Q: What surface of the target does this nanobody cover?

A: The target is a VbhA family antitoxin from Xanthomonas, possibly one domain of it. The nanobody covers several helices and a connecting loop, a surface mixing hydrophobic side chains with glutamates and exposed backbone. All structures and binding effects here are model predictions, not experimental findings.

Q: Here are the sequences, each numbered sequentially rather than by an antibody scheme.

Target: MNANALHAANSAADDRLPAPKTEDELRERIGELESSIAAGEWEGVTYTPAMRDVLKRYALGEIGWSQLGKEIAAGD

Starting nanobody: QVQLVESGGGLVQAGGTLKLSCAASGSVGPLMNMAWYRQAPGKQRELVASINVVGITNYADSVKGRFTISKDNAENTLYLRMNSLKPEDTAVYYCKAYQLGGGRPAEYWGQGTQVTVSS

Computed backbone of the complex, before any changes:
Amino acid sequence: MNANALHAANSAADDRLPAPKTEDELRERIGELESSIAAGEWEGVTYTPAMRDVLKRYALGEIGWSQLGKEIAAGD
Amino acid sequence: QVQLVESGGGLVQAGGTLKLSCAASGSVGPLMNMAWYRQAPGKQRELVASINVVGITNYADSVKGRFTISKDNAENTLYLRMNSLKPEDTAVYYCKAYQLGGGRPAEYWGQGTQVTVSS
């Protein structure tokens, strides 16, 4: 176990969702994302392709909540 | 497990103002979609206003210009400021939220708060 890698993981303000570890978890997470977008569209909010891409990266744990906010503010 | 609790309802005269709050607890991150719905006796539950995680909003035609939805992500609280209230706004108002990544269920509803507007 690399001490630098462990220290970085412990000291980072990581606000990411846990990444899916299996194909079933991945499928469930994408389904939740799609359901969330559909619910929002049913409620009259629109999602641009850029928003969908950023939301997908958040849903998969690739970026955190803070980074999501920055990218949405920078794009559409 | 997310819990939603509405407050701020009550009895108000026509033309009056109320501010509803919906406090969310048990969330580990921002809620994806939040909305206010209402249901009057003998009517179907209807959308009043919605806001997504990035602040884009939508309003029912019947409340545009009178109601304002907003949220405070730091406190996980949703608000509905209702101005120029009319008797037809009388209903139970429900908060709804959608959580991503918390497992199931992903959609949560509050218990409702009564708003009564007298003429």

The first trial makes two swaps in the binder, A35K/N58S. What do the original residues touch?

A: A35 in CDR1 grazes target E43, while N58 in CDR2 hydrogen-bonds to the E43 backbone and rests on target G44. Predicted binding is reduced, and no reliable pose emerges. Serine may be too short for that bond, or lysine too bulky for its site.

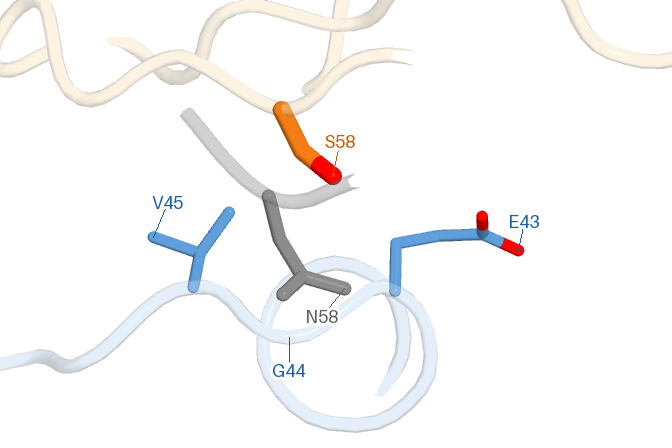
N58S beside target E43, G44 and V45, with the old side chain gray, the new one orange and target residues blue. These views use one predicted model apiece and draw its polar contacts as dashes; only those that persist from model to model count as bonds in the text.

Q: What about P30I/L100P?

A: P30 in CDR1 lies against target W65, and L100 in CDR3 against target L17, E32, L33, Y58 and A59. Predicted affinity falls, with the binder's placement uncertain. Proline probably cannot fill leucine's space, though either swap could be responsible.

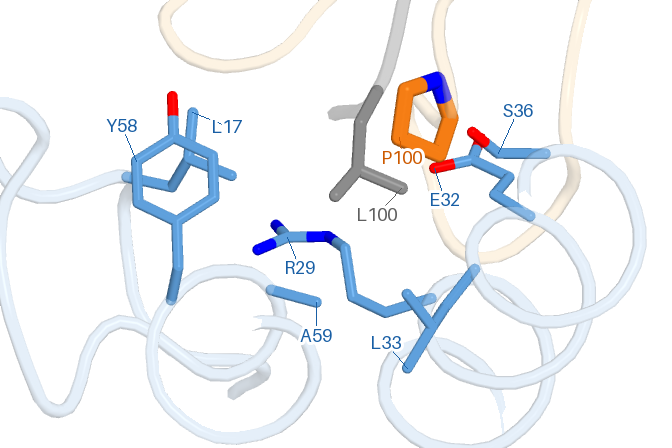
L100P, laid onto the earlier pose, near target L17, E32, L33, Y58 and A59.

Q: And N33D alone?

A: N33 in CDR1 hydrogen-bonds to target Y47 and to both the backbone and side chain of target S36. Predicted binding is reduced, and the pose is unresolved. Aspartate has a similar shape, but it probably suffers from lacking the amide's hydrogen-bond donor and bringing negative charge near target E43.

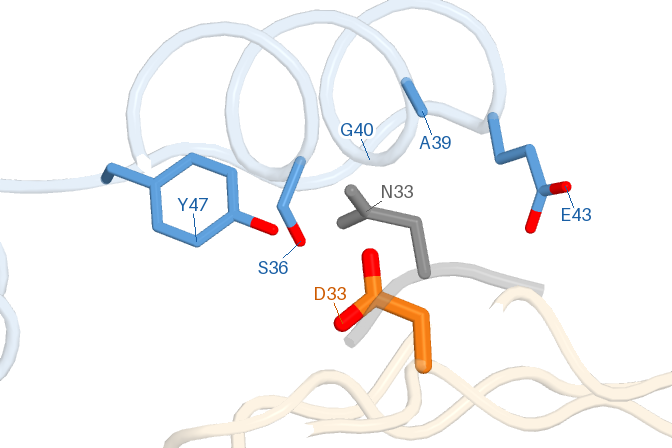
N33D with target S36, G40, E43 and Y47.

Q: How does L31I/V53I fare?

A: L31 in CDR1 has no lasting target contact, and V53 in CDR2 only brushes target L55 and L68. Predicted affinity rises sharply, making this the incumbent, the best design so far and the base for further swaps.

I31 still makes no lasting contact, but I53 reaches target I72. The pose shifts: binder M32 gains packing on target S36 and Y47 and a backbone hydrogen bond to Y47, while binder N33, V54 and I56 each lose a contact. Isoleucine's extra carbon at 53 plausibly fits the hydrophobic surface better, although I31 could help by shaping its loop.

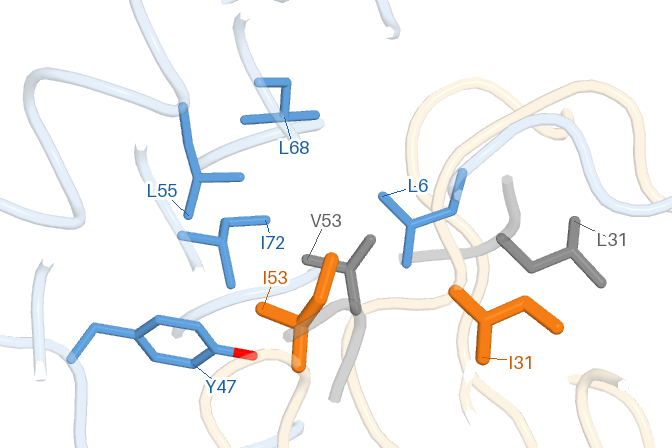
V53I and L31I with target Y47, L55, L68 and I72.

Q: What happens with S27G/I56L?

A: S27 in CDR1 skims target A3, and I56 in CDR2 sits on target V45. There is a large fall in predicted affinity. G27 has no stable contact, and L56 keeps V45. In a shifted pose, binder I53 trades target I72 for W65, and binder N33 and K96 lose packing, despite gains elsewhere. A looser CDR1 or different branching at 56 might unsettle the fit.

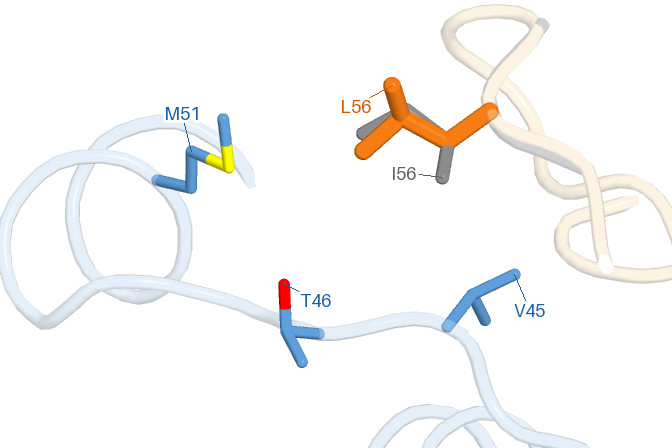
I56L near target V45, T46 and M51, with the old binder laid onto the new pose.

Q: And G29S/I53V?

A: G29 in CDR1 is in marginal contact with target W65, and I53 packs against target I72. Predicted binding is greatly reduced, with no dependable pose. That fits a need for isoleucine's reach at 53, but serine may also disturb a loop shape that requires glycine.

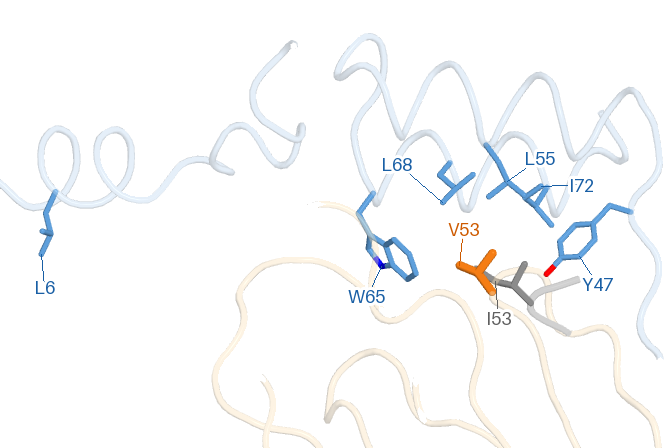
I53V among target Y47, L55, L68 and I72.

Q: What does N33R/Y98G do?

A: N33 hydrogen-bonds to target Y47 and the S36 backbone and touches G40. Y98 in CDR3 covers target S35, S36 and A39. Predicted affinity falls steeply, and the binder finds no convincing position. Arginine may crowd a snug polar site, while glycine removes a ring from the helix face.

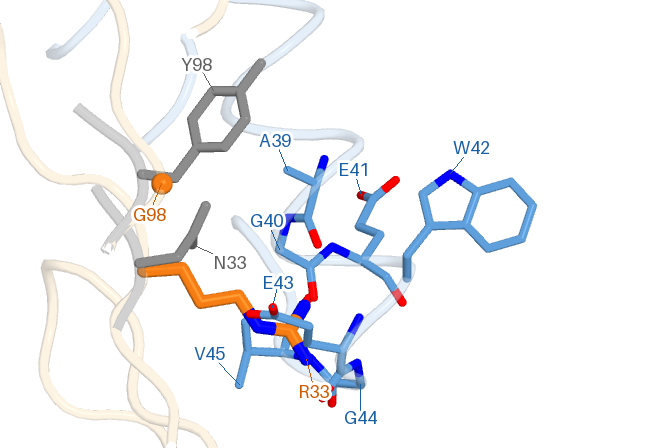
N33R and Y98G, laid onto the earlier pose, near target A39, G40 and E43.

Q: How about V54L/I56T, both in CDR2?

A: V54 contacts target M51, and I56 contacts target V45. Predicted binding is reduced. Both new residues keep those partners, while binder L100 loses its packing on target E32. The local contacts offer no clear explanation.

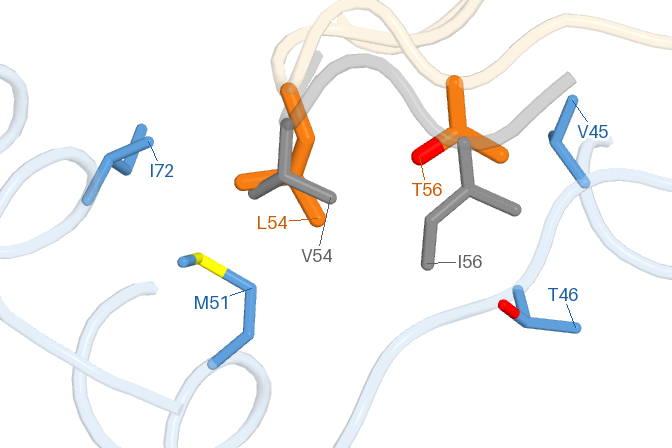
V54L and I56T beside target V45, T46, M51 and I72.

Q: Next is M32Y/L100P. What do those positions hold?

A: M32 in CDR1 nestles against target S36, Y47 and L55, with a backbone hydrogen bond to Y47. L100 meets target E32, L33 and Y58. Predicted affinity falls. The binder adopts a different pose, with Y32 on target E32 and S35, and P100 making no sustained contact. The swaps probably disrupt two hydrophobic anchors together.

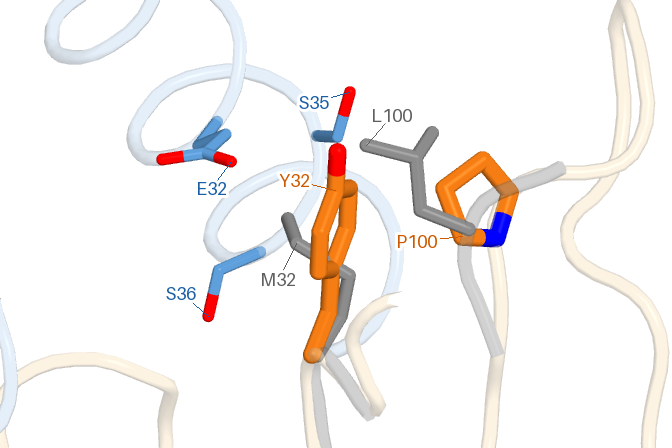
M32Y and L100P with target E32, S35 and S36, the old binder laid onto the new pose.

Q: And G29D/I56R?

A: G29 lightly touches target W65, and I56 leans on target V45. The pair leaves predicted binding reduced. D29 has no persistent partner, and R56 exchanges the V45 packing for a hydrogen bond to target T46. That bond may not repay the lost packing, or aspartate may strain CDR1.

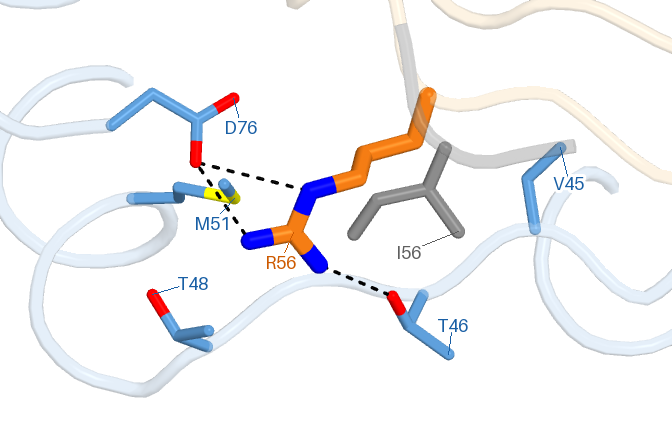
I56R near target V45, T46, M51 and D76.

Q: What about I56T by itself?

A: Again the old isoleucine rests on target V45. Predicted binding is improved, and this becomes the incumbent. T56 keeps the same contact, so contacts alone do not explain the gain. Threonine retains branching near the backbone but is smaller and more polar, which may suit the edge of an interface. The result also points to V54L as the liability in the earlier pair.

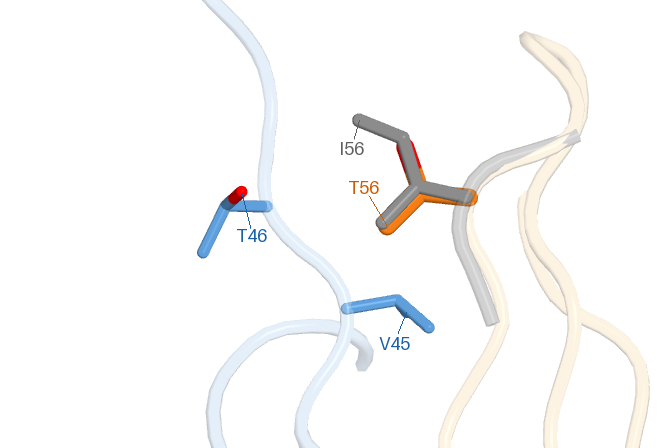
I56T next to target V45 and T46.

Q: How does N58D/L100N compare?

A: N58 bonds to the backbone of target E43 and touches G44, while L100 lies on target E32 and L33. Predicted affinity falls a long way, and no pose is trustworthy. Aspartate may lose the backbone bond and repel E43, while asparagine puts a polar amide on a largely hydrophobic patch. Their shares cannot be separated.

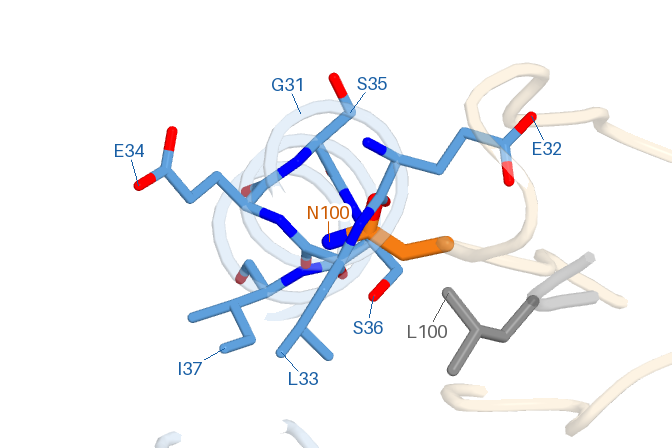
L100N, laid onto the earlier pose, near target E32, L33 and S36.

Q: And Y98H/L100Y in CDR3?

A: Y98 spans target S35, S36 and A39, and L100 touches target E32 and L33. Predicted affinity rises, so both swaps join the incumbent. H98 hydrogen-bonds to S36 while packing on S36 and A39. Y100 keeps leucine's partners, adds target Y58 and A59, and hydrogen-bonds to the target R29 backbone. Binder G101 also gains a backbone bond to E32. Both rings seem to combine packing with a polar contact, so neither takes sole credit.

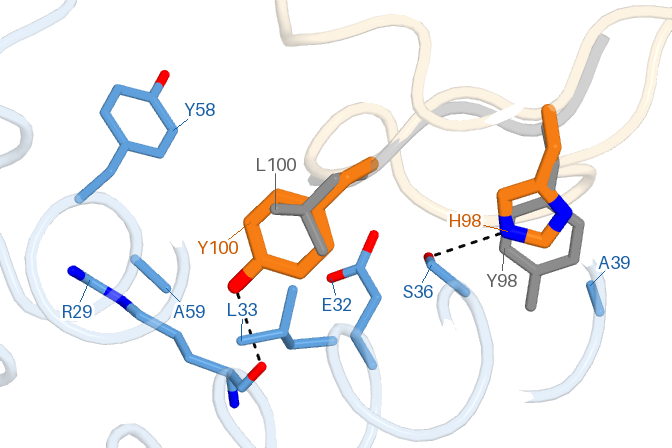
L100Y and Y98H with target R29, E32, L33, S36, A39, Y58 and A59.

Q: What comes of P30I/M32F?

A: P30 lies against target Y58 and W65. M32 contacts target S36, Y47 and L55, and its backbone bonds to Y47. Predicted binding is much reduced. I30 keeps proline's partners, and F32 adds target L33 and I37, but the backbone bond disappears, as does binder V54's packing on Y47. A rigid ring may wedge the chains apart where methionine can bend, though losing proline could also matter.

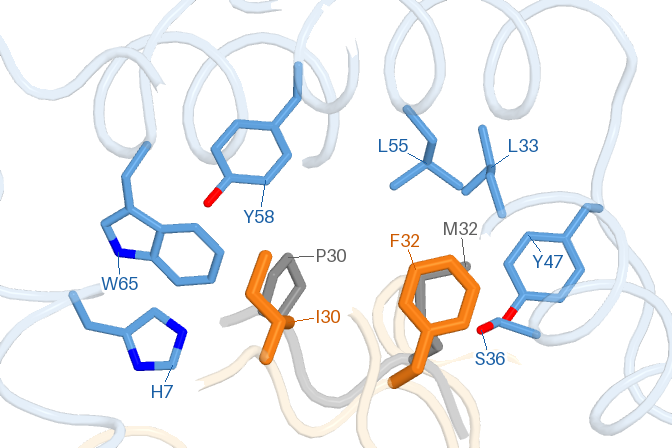
M32F and P30I among target L33, S36, Y47, L55, Y58 and W65.

Q: And P30T/Y100W?

A: P30 touches target Y58 and W65. Y100 packs with target E32, L33, Y58 and A59 and bonds to the R29 backbone. Predicted binding is essentially unchanged, and the incumbent stays. T30 keeps only W65. W100 retains the R29 bond and adds packing on target L17 and R29, but loses Y58. Binder G101 loses its bond to E32, while binder I53 and T56 each gain a contact. Gains and losses may cancel.

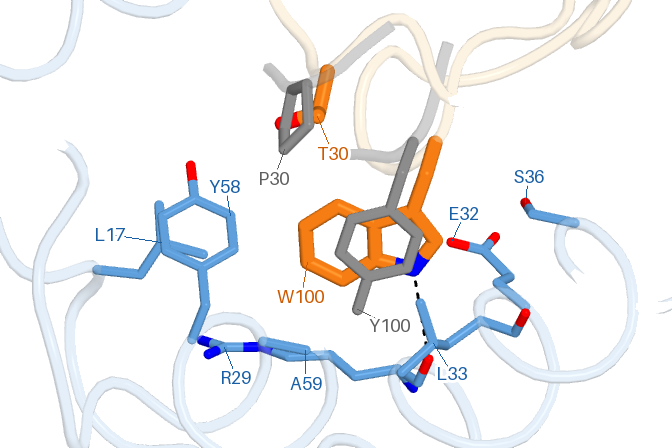
Y100W and P30T with target L17, R29, E32, L33, Y58 and A59.

Q: What about Y100F alone?

A: Y100 has that same packing and its bond to the target R29 backbone. Without the hydroxyl, predicted affinity falls. F100 keeps all four packing partners, but the R29 bond goes, along with binder G101's bond to target E32. This suggests that the hydrogen-bond donor matters, consistent with tryptophan, which also has one, being tolerated.

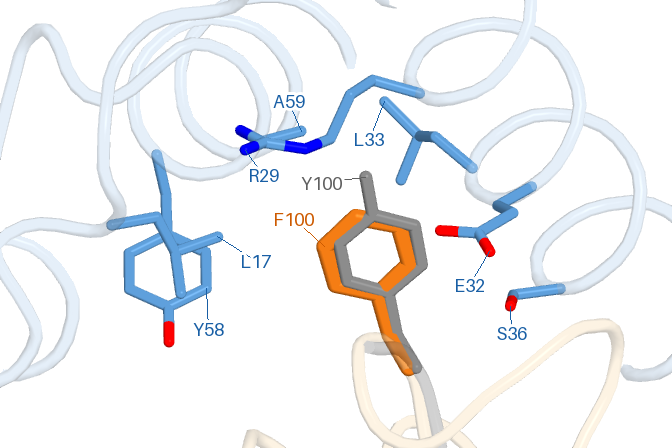
Y100F near target R29, E32, L33, Y58 and A59.

Q: How does G102L do?

A: G102 in CDR3 just grazes target E32. Predicted binding is about unchanged, so the swap is not kept. L102 reaches target L17, and the backbones of binder L102 and G103 both bond to E32. The added contacts bring no evident benefit, perhaps because ordering a flexible loop has a cost.

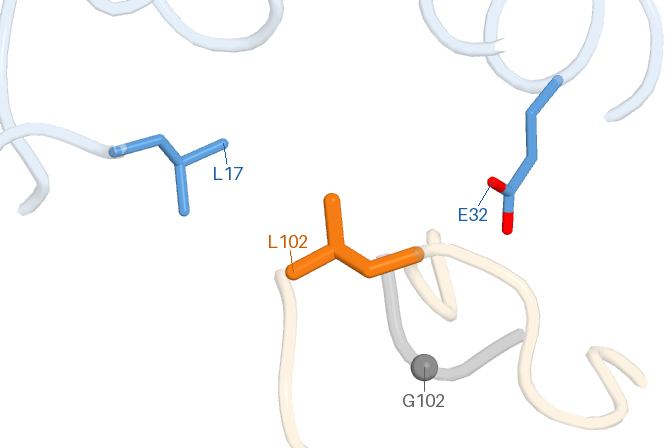
G102L near target L17 and E32, with the old binder laid onto the new pose.

Q: And I53D/T56L?

A: I53 sits against target Y47 and I72, and T56 against target V45. Predicted affinity falls heavily, leaving no credible pose. Burying a charge among hydrophobic side chains is a likely cause, although leucine at 56 also appears in an earlier losing pair.

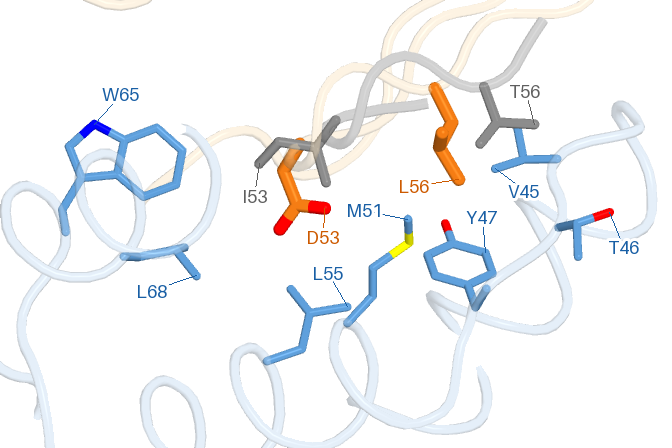
I53D and T56L with target V45, Y47, M51, L55 and L68.

Q: Which design is best overall?

A: The one carrying L31I/V53I/I56T/Y98H/L100Y. Its predicted binding is greatly improved over the start, and its modelled interface is confident.

Final nanobody: QVQLVESGGGLVQAGGTLKLSCAASGSVGPIMNMAWYRQAPGKQRELVASINIVGTTNYADSVKGRFTISKDNAENTLYLRMNSLKPEDTAVYYCKAHQYGGGRPAEYWGQGTQVTVSS

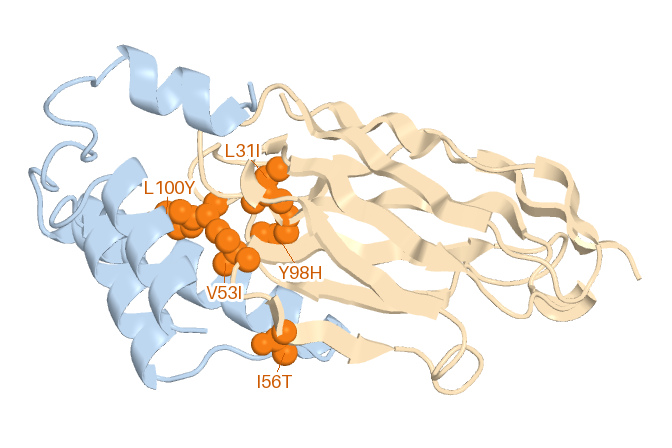
The final complex, with the target pale blue, the binder pale orange and side chains that differ from the start as orange spheres.

Q: So what does this target want from a binder?

A: The predictions favor close hydrophobic packing supported by hydrogen bonds to the target's backbone. On the binder, that means flexible methionine at 32 against target Y47 and L55, isoleucine at 53 reaching target I72, valine at 54, and threonine at 56 on target V45. Position 100 favors a ring with a donor for the target R29 backbone, in company with histidine at 98 bonding to target S36.

Asparagine at binder 33 appears important, and N58 is worth keeping on less direct evidence. Binder Y37, L47, S50 and K96 surround target E43, with K96 forming a salt bridge, though no swap tests them.

The predictions argue against aspartate at 33 and against removing the donor at 100. From paired swaps, they also caution against aspartate at 53 or 58, rings at 32, leucine at 54 or 56, and proline at 100. Extra contacts alone do not guarantee a rise in predicted affinity.